# Substitutions in a minibinder against a PqqD family protein

The target is a PqqD family protein from Sphingobacterium.

Target sequence: MRTLRQDLVLRKVGDDYIMVDPGQGMVDLSKVHTLNETAAWLWENLTGKDVTVERVAGLLCERFEVTQERATSDALALIREFEVAGLFEA

Starting binder sequence: SVAAVKELARVAEITLDALDELTATGKLPDDGGMRNLKKLIFSIKVYAEAHPDEMTPEQVQEGLRLMREGLKEHGLDMDEIVAAN

Computed backbone of the complex, before any changes:
Amino acid sequence: MRTLRQDLVLRKVGDDYIMVDPGQGMVDLSKVHTLNETAAWLWENLTGKDVTVERVAGLLCERFEVTQERATSDALALIREFEVAGLFEA
Amino acid sequence: SVAAVKELARVAEITLDALDELTATGKLPDDGGMRNLKKLIFSIKVYAEAHPDEMTPEQVQEGLRLMREGLKEHGLDMDEIVAAN
């Protein structure tokens, strides 16, 4: 079971969104994460839910005109990016 | 004091909103330097909101100084921005 961290704060900066950990030092920008608009939208729609390939692919199909095969591939990539960025609860 | 920490967070929010408006209307470029400034100010805001009882006066003054200096590097006066809001 994978759930998104609920302690992170999101704000749009330019064409992207940034996420800040309120437990970091005041000016420690090394722990600022950048999400594009799609990733930020997924973040907001996945908060509080079990993050699975099926759920993410379903959201992508609802929002975008994509095939199920393409949505599944994109979902796998997005989940890996979230995992590498440390956005899941431990 | 808690009041000073809340003021730091308020100034940071006002400043971020002003920067977003200036870049959205094309009055300032939304380049890497501007985005770094926005990230810095947002980090200060988030920290102040999370630590209202724990920030020292020195930390509050440092946050204000960093925002003021960053804005000045972009030709902006923090006091004018805050006074307009």

All structures and effects on binding described here are computed predictions, not measurements.

1. The starting binder receives D to N at position 17, I to V at position 44 and Y to R at position 47, giving a predicted loss. Originally, D17 forms a salt bridge with target R11, I44 rests on target M26, and Y47 lies along target loop residues Q24, G25 and M26. The variant cannot be placed reliably, so its contacts are unknown, but losing the acidic group or the aromatic ring could matter. The starting binder is kept.

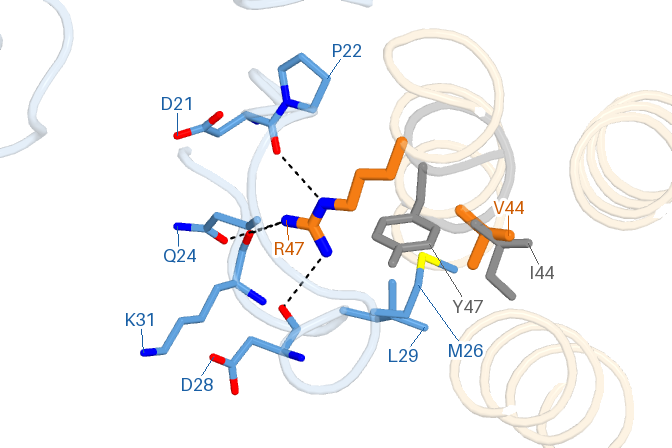
Y to R at position 47 and I to V at position 44, with old side chains gray, new ones orange and target residues, including Q24 and M26, blue. Dashes in these pictures mark polar contacts in a single prediction; the text goes by what most predictions agree on, which may be fewer bonds.

2. K to F at position 38 and V to I at position 60 bring a predicted gain. K38 meets only target V13, whereas F38 also reaches R11 and I18, probably because a ring covers this largely nonpolar strand surface better. Position 60 has no persistent target contact either way, although its contribution cannot be separated. Elsewhere, binder R35 gains a salt bridge with target D16, and binder K39 and L66 meet target V32 and V27, respectively. Both substitutions are carried forward.

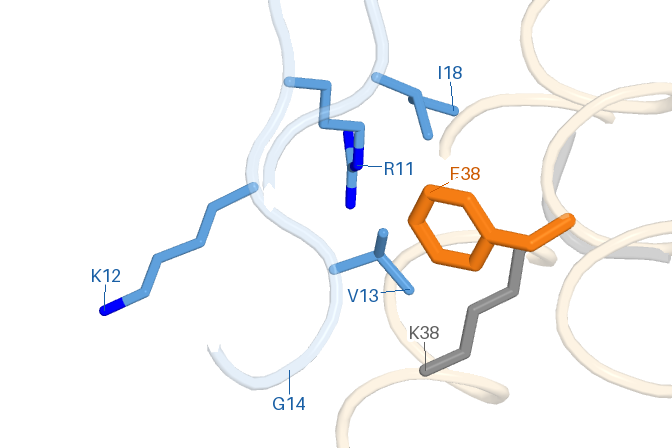
K to F at position 38, beside target R11, V13 and I18.

3. With D to L at position 20 and I to L at position 44, there is a large predicted loss against the best design so far. No dependable binding arrangement emerges. Leucine cannot maintain the salt bridge from D20 to target R11, and its branching may suit target M26 less well than that of I44.

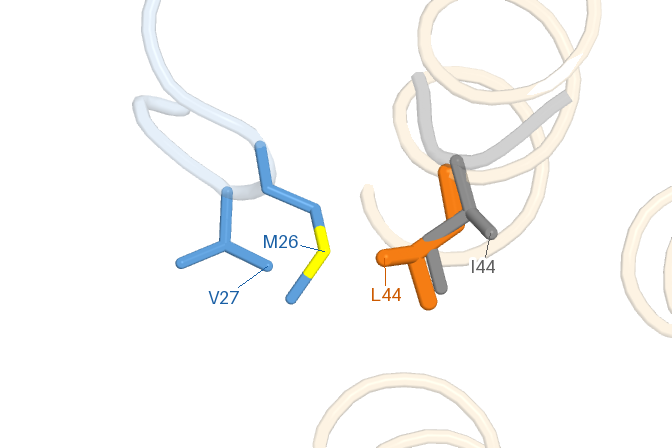
I to L at position 44, with target M26 and V27.

4. This design combines Y to L at position 47 with H to W at position 51 and shows a large predicted loss. Its placement on the target is uncertain. Leucine lacks the flat face that Y47 lays against target Q24 to M26, while tryptophan adds bulk where H51 only grazes target P22. Either could disturb the fit along this loop.

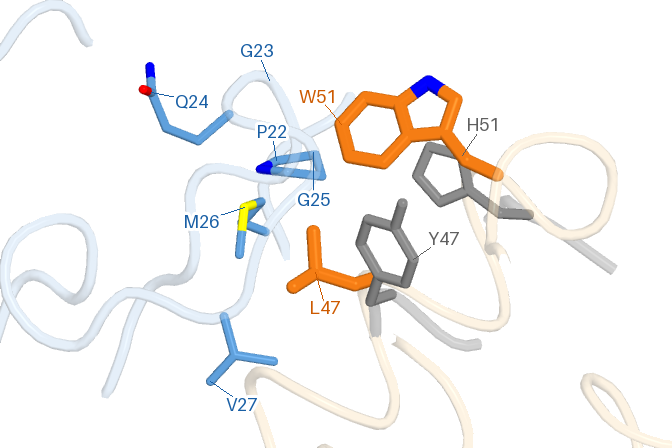
Y to L at position 47 and H to W at position 51, along target P22 to V27.

5. L to S at position 16, F to W at position 38 and S to L at position 43 produce a large predicted loss. Beforehand, L16 and F38 both lean on target R11, and S43 lightly touches target V20, M26, L29 and V32. The new contacts cannot be determined, but serine may leave R11 less covered, and the two larger side chains may crowd the interface.

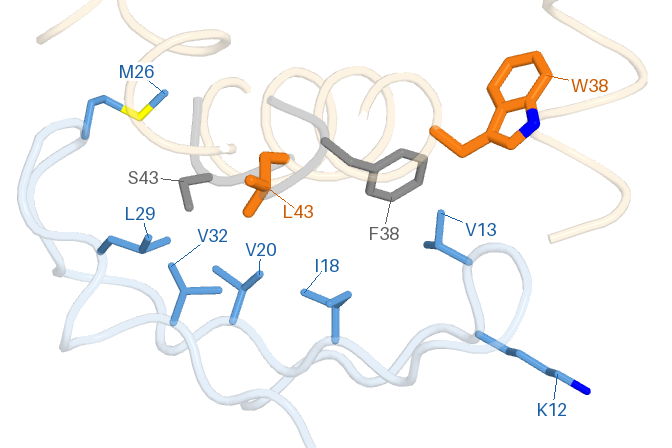
S to L at position 43 and F to W at position 38, with target V13, I18, M26 and L29.

6. For D to E at position 20, V to Y at position 46 and G to L at position 63, the predicted loss is large. No reliable complex is obtained. V46 sits among target V9, V20 and P22, where tyrosine may be too big. Glutamate keeps the charge facing target R11 but alters its reach, and leucine adds a side chain where G63 skims target M26.

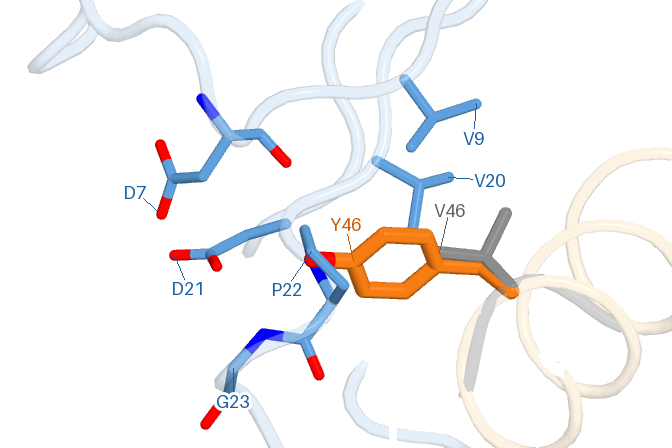
V to Y at position 46, overlaid on the earlier design's pose, with target V9, V20 and P22.

7. Substituting R to V at position 35 and V to P at position 46 leads to a large predicted loss. The binding geometry is unresolved. Valine cannot reproduce the salt bridge between R35 and target D16. Proline lacks a backbone amide hydrogen and may distort the second helix where it meets target V9, V20 and P22.

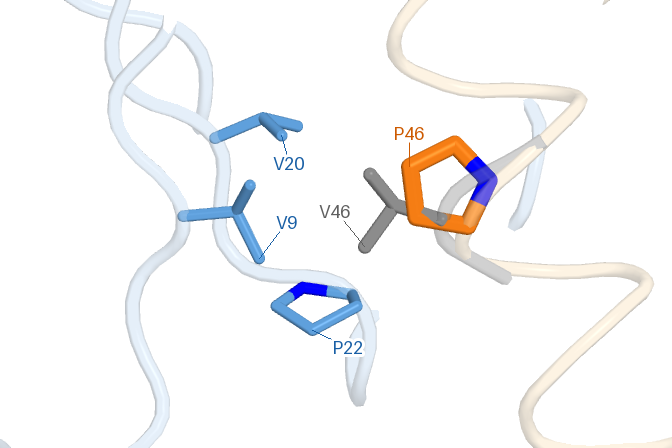
V to P at position 46, near target V9, V20 and P22.

8. N to L at position 36 and F to L at position 38 result in a predicted loss. Position 36 only brushes target L29 in either form. L38 keeps target V13 but gives up R11 and I18, suggesting that leucine covers less of this surface than phenylalanine. A salt bridge from binder E13 to target R11, present in the best design so far, also disappears.

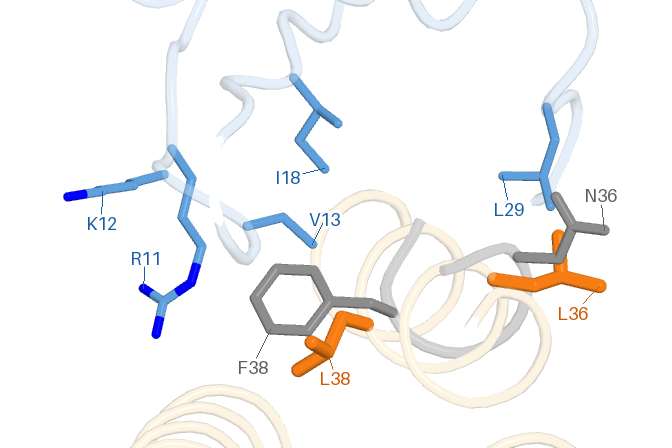
F to L at position 38 and N to L at position 36, with target R11, V13, I18 and L29.

9. The next design carries P to K at position 29 and R to F at position 35, and yields a predicted gain. F35 gives up the salt bridge to target D16 but lies against V13, D16, I18 and T34. This broader packing may outweigh the lost charge pair, though the substitution at position 29, which has no lasting target contact, could also contribute. The gain comes even though binder E13 and F38 lose contact with target R11. This becomes the best design so far.

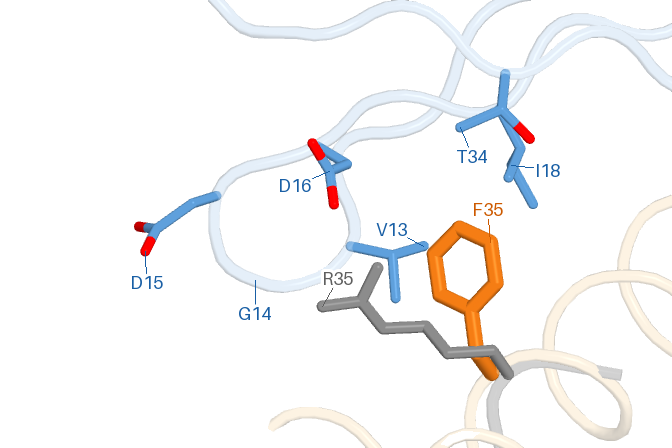
R to F at position 35, among target V13, D16, I18 and T34.

10. D to S at position 20 together with F to V at position 38 gives a large predicted loss. The variant has no trustworthy placement. Serine removes the charge that D20 pairs with target R11. Valine offers target V13 less surface than F38 does and is less favorable in a helix, so both substitutions are plausible causes.

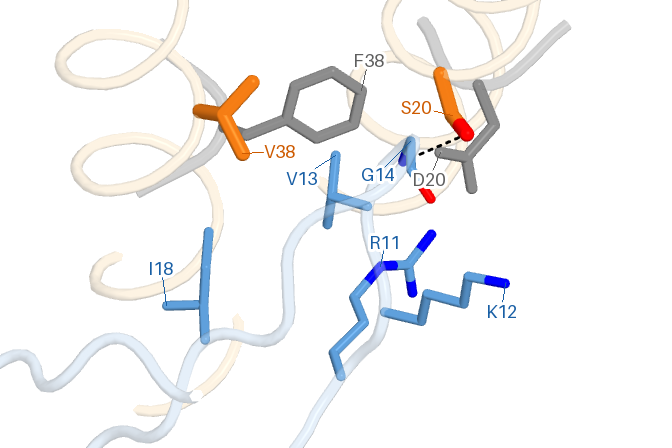
D to S at position 20 and F to V at position 38, beside target R11 and V13.

11. A to E at position 3, S to T at position 43 and Q to E at position 59 amount to a predicted loss. Position 3 stays off the interface, and position 59 still only grazes target M26. T43 presses on target M26 and L29 more than serine does, but binder L40 loses target V27. The added methyl group may shift the fit against this loop.

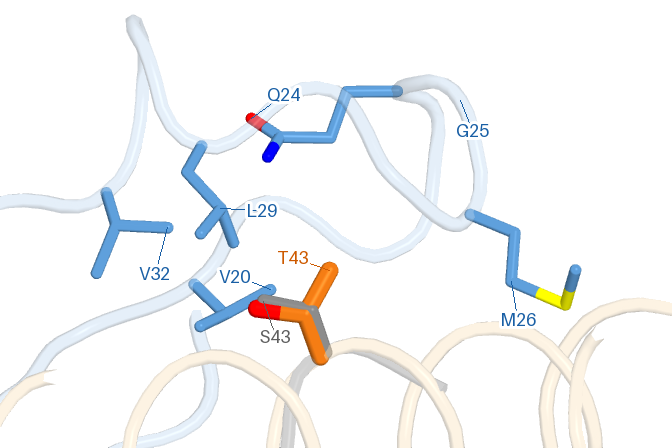
S to T at position 43, with target V20, M26, L29 and V32.

12. Pairing F to Y at position 38 with S to T at position 43 gives a predicted loss. Y38 keeps the contact with target V13, and T43 again settles against target M26 and L29. These contacts do not explain the result. Threonine is shared with the previous design, which makes it a suspect, but it is not tested alone.

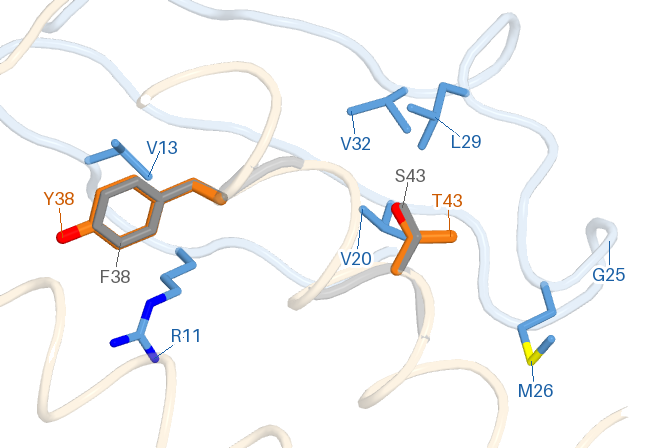
S to T at position 43 and F to Y at position 38, near target V13, M26 and L29.

13. With S to M at position 43 and Y to W at position 47, the design shows a large predicted loss. Both positions face the target loop around M26, which S43 touches lightly and Y47 covers. The enlarged side chains may not fit there, although the modelled complex is too uncertain to show this.

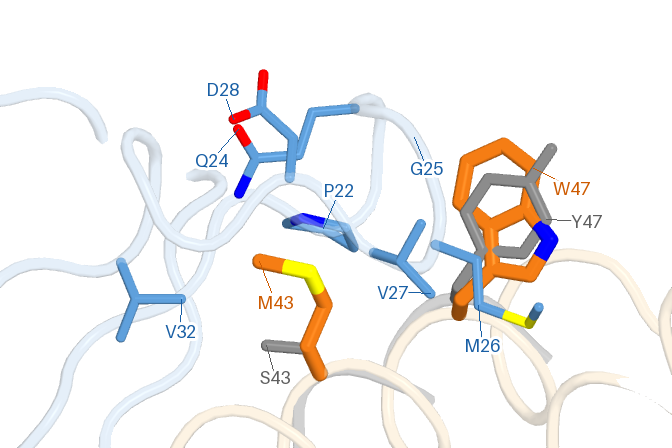
S to M at position 43 and Y to W at position 47, with target Q24, G25, M26 and V32.

14. Q to E at position 59 and H to F at position 74 return a predicted loss. Position 59 remains in marginal contact with target M26, and position 74 makes no regular target contact before or after. The contacts offer no explanation.

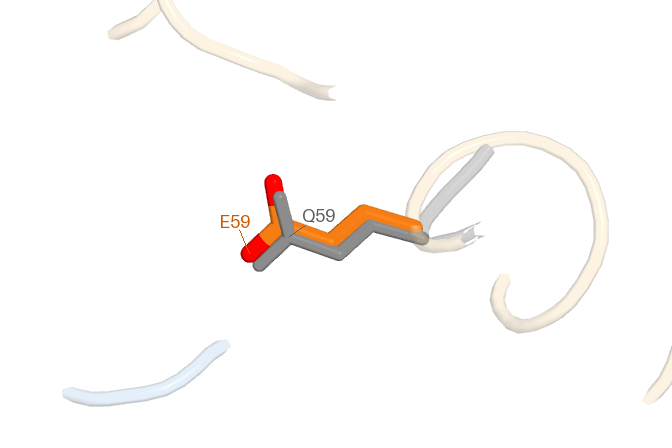
Q to E at position 59, with no target residue near enough to be drawn.

15. This design makes F to W at position 35, Y to M at position 47 and A to L at position 50, and the predicted loss is large. It has no reliable docked structure. Tryptophan may overfill the site of F35 near target V13 and T34, methionine removes the ring lying along target Q24 to M26, and leucine may crowd target P22 where alanine fits.

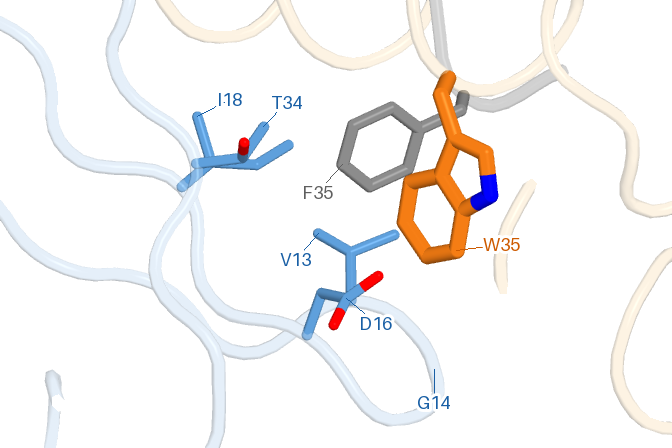
F to W at position 35, with target V13, D16, I18 and T34.

16. F to Y at position 42, G to A at position 63 and L to D at position 66 cause a large predicted loss. F42 is surrounded by target V9, L10, R11, I18 and V20, where an added hydroxyl may be hard to bury. Aspartate puts a charge where L66 meets nonpolar target V27, and alanine adds bulk near target M26. The variant's own contacts are uncertain.

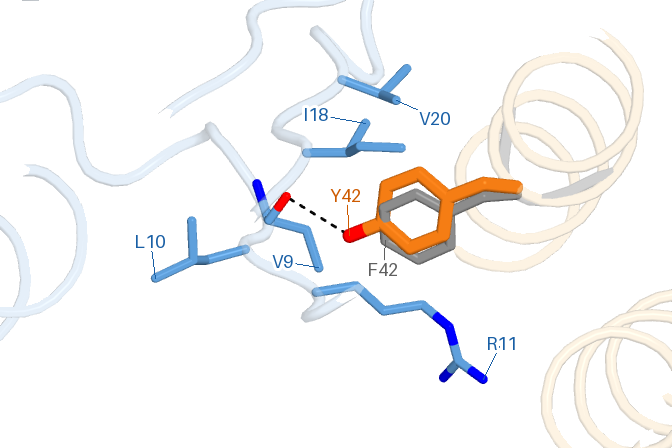
F to Y at position 42, among target V9, L10, R11, I18 and V20.

17. After L to W at position 16 and F to D at position 42, a large predicted loss follows. The binder finds no well-defined position. Aspartate is probably a poor match for the mostly hydrophobic strand surface that F42 covers, and tryptophan may not fit where L16 rests on target R11.

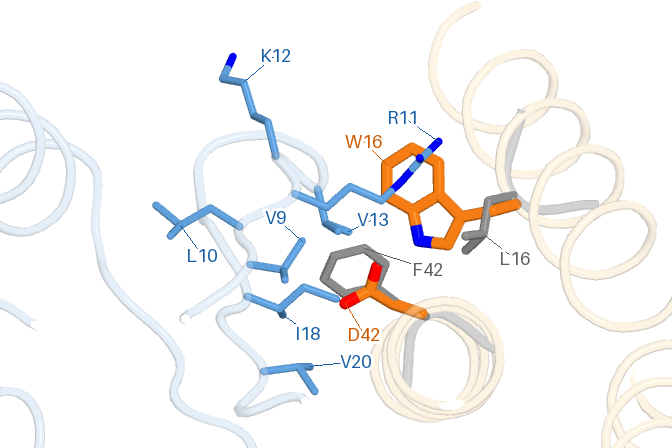
F to D at position 42 and L to W at position 16, overlaid on the earlier design's pose, with target V9, R11, I18 and V20.

18. V to A at position 5, D to L at position 30 and A to S at position 84 produce a predicted gain. D30, in a binder loop, has no stable target contact, whereas L30 reaches target V13. This nonpolar pairing is a plausible reason, though it is not isolated from the substitutions at positions 5 and 84, which stay off the interface. Binder E13 regains its salt bridge with target R11, binder H51 hydrogen bonds to the backbone of target P22, and binder L40 loses target V27. All three substitutions are kept.

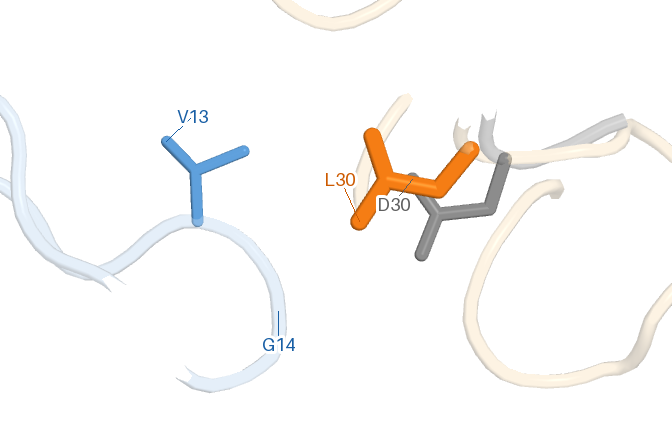
D to L at position 30, beside target V13 and G14.

19. K to R at position 39 and E to L at position 62 give a large predicted loss. R39 keeps target V32 and hydrogen bonds to the backbone of target L29, but loses the contact K39 makes with target I18. L62 meets target M26 as E62 does, and binder S43 gains a hydrogen bond to the M26 backbone. Leaving I18 may be costly, but the contacts do not readily explain so large a loss. Neither substitution is kept.

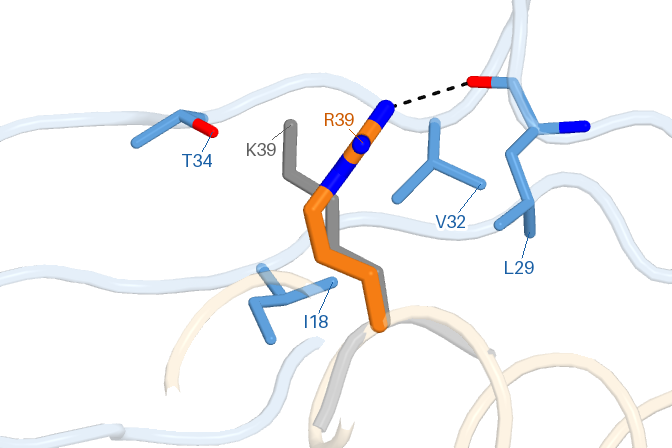
K to R at position 39, with target I18, L29, V32 and T34.

The best design overall is design 18, which shows a large predicted gain over the start and a confidently modelled interface. It carries V to A at position 5, P to K at position 29, D to L at position 30, R to F at position 35, K to F at position 38, V to I at position 60 and A to S at position 84.

Final binder sequence: SVAAAKELARVAEITLDALDELTATGKLKLDGGMFNLFKLIFSIKVYAEAHPDEMTPEQIQEGLRLMREGLKEHGLDMDEIVASN

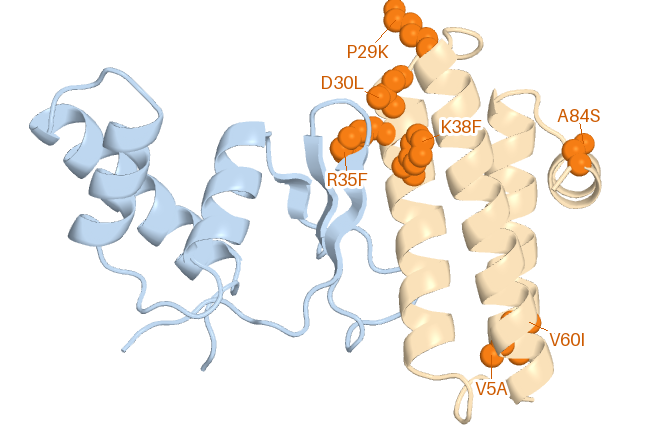
The final complex, with the target pale blue, the binder pale orange and side chains that differ from the start as orange spheres.

The predictions favor a binder that covers the target's strands with nonpolar side chains. Binder F42 lies over target V9 to R11, I18 and V20, while binder L30, F35 and F38 gather around target V13. Every predicted gain includes a charged residue near V13 becoming hydrophobic. Charge is retained around target R11, which pairs with binder E13, D17 and D20 and is flanked by binder L16. Lysine at position 39 spans target I18 and V32.

Along the target loop from P22 to V27, the predictions favor the original binder residues: a small serine at position 43, aliphatic I44, V46 and L66, and the ring of Y47, supported by H51 and E62.

Predicted losses accompany enlarging position 43, replacing D20, F42, V46 or Y47, and exchanging F38 for smaller or larger side chains. These substitutions always come with others, so each is a caution rather than an established cause. Added contacts or hydrogen bonds do not by themselves ensure a predicted gain.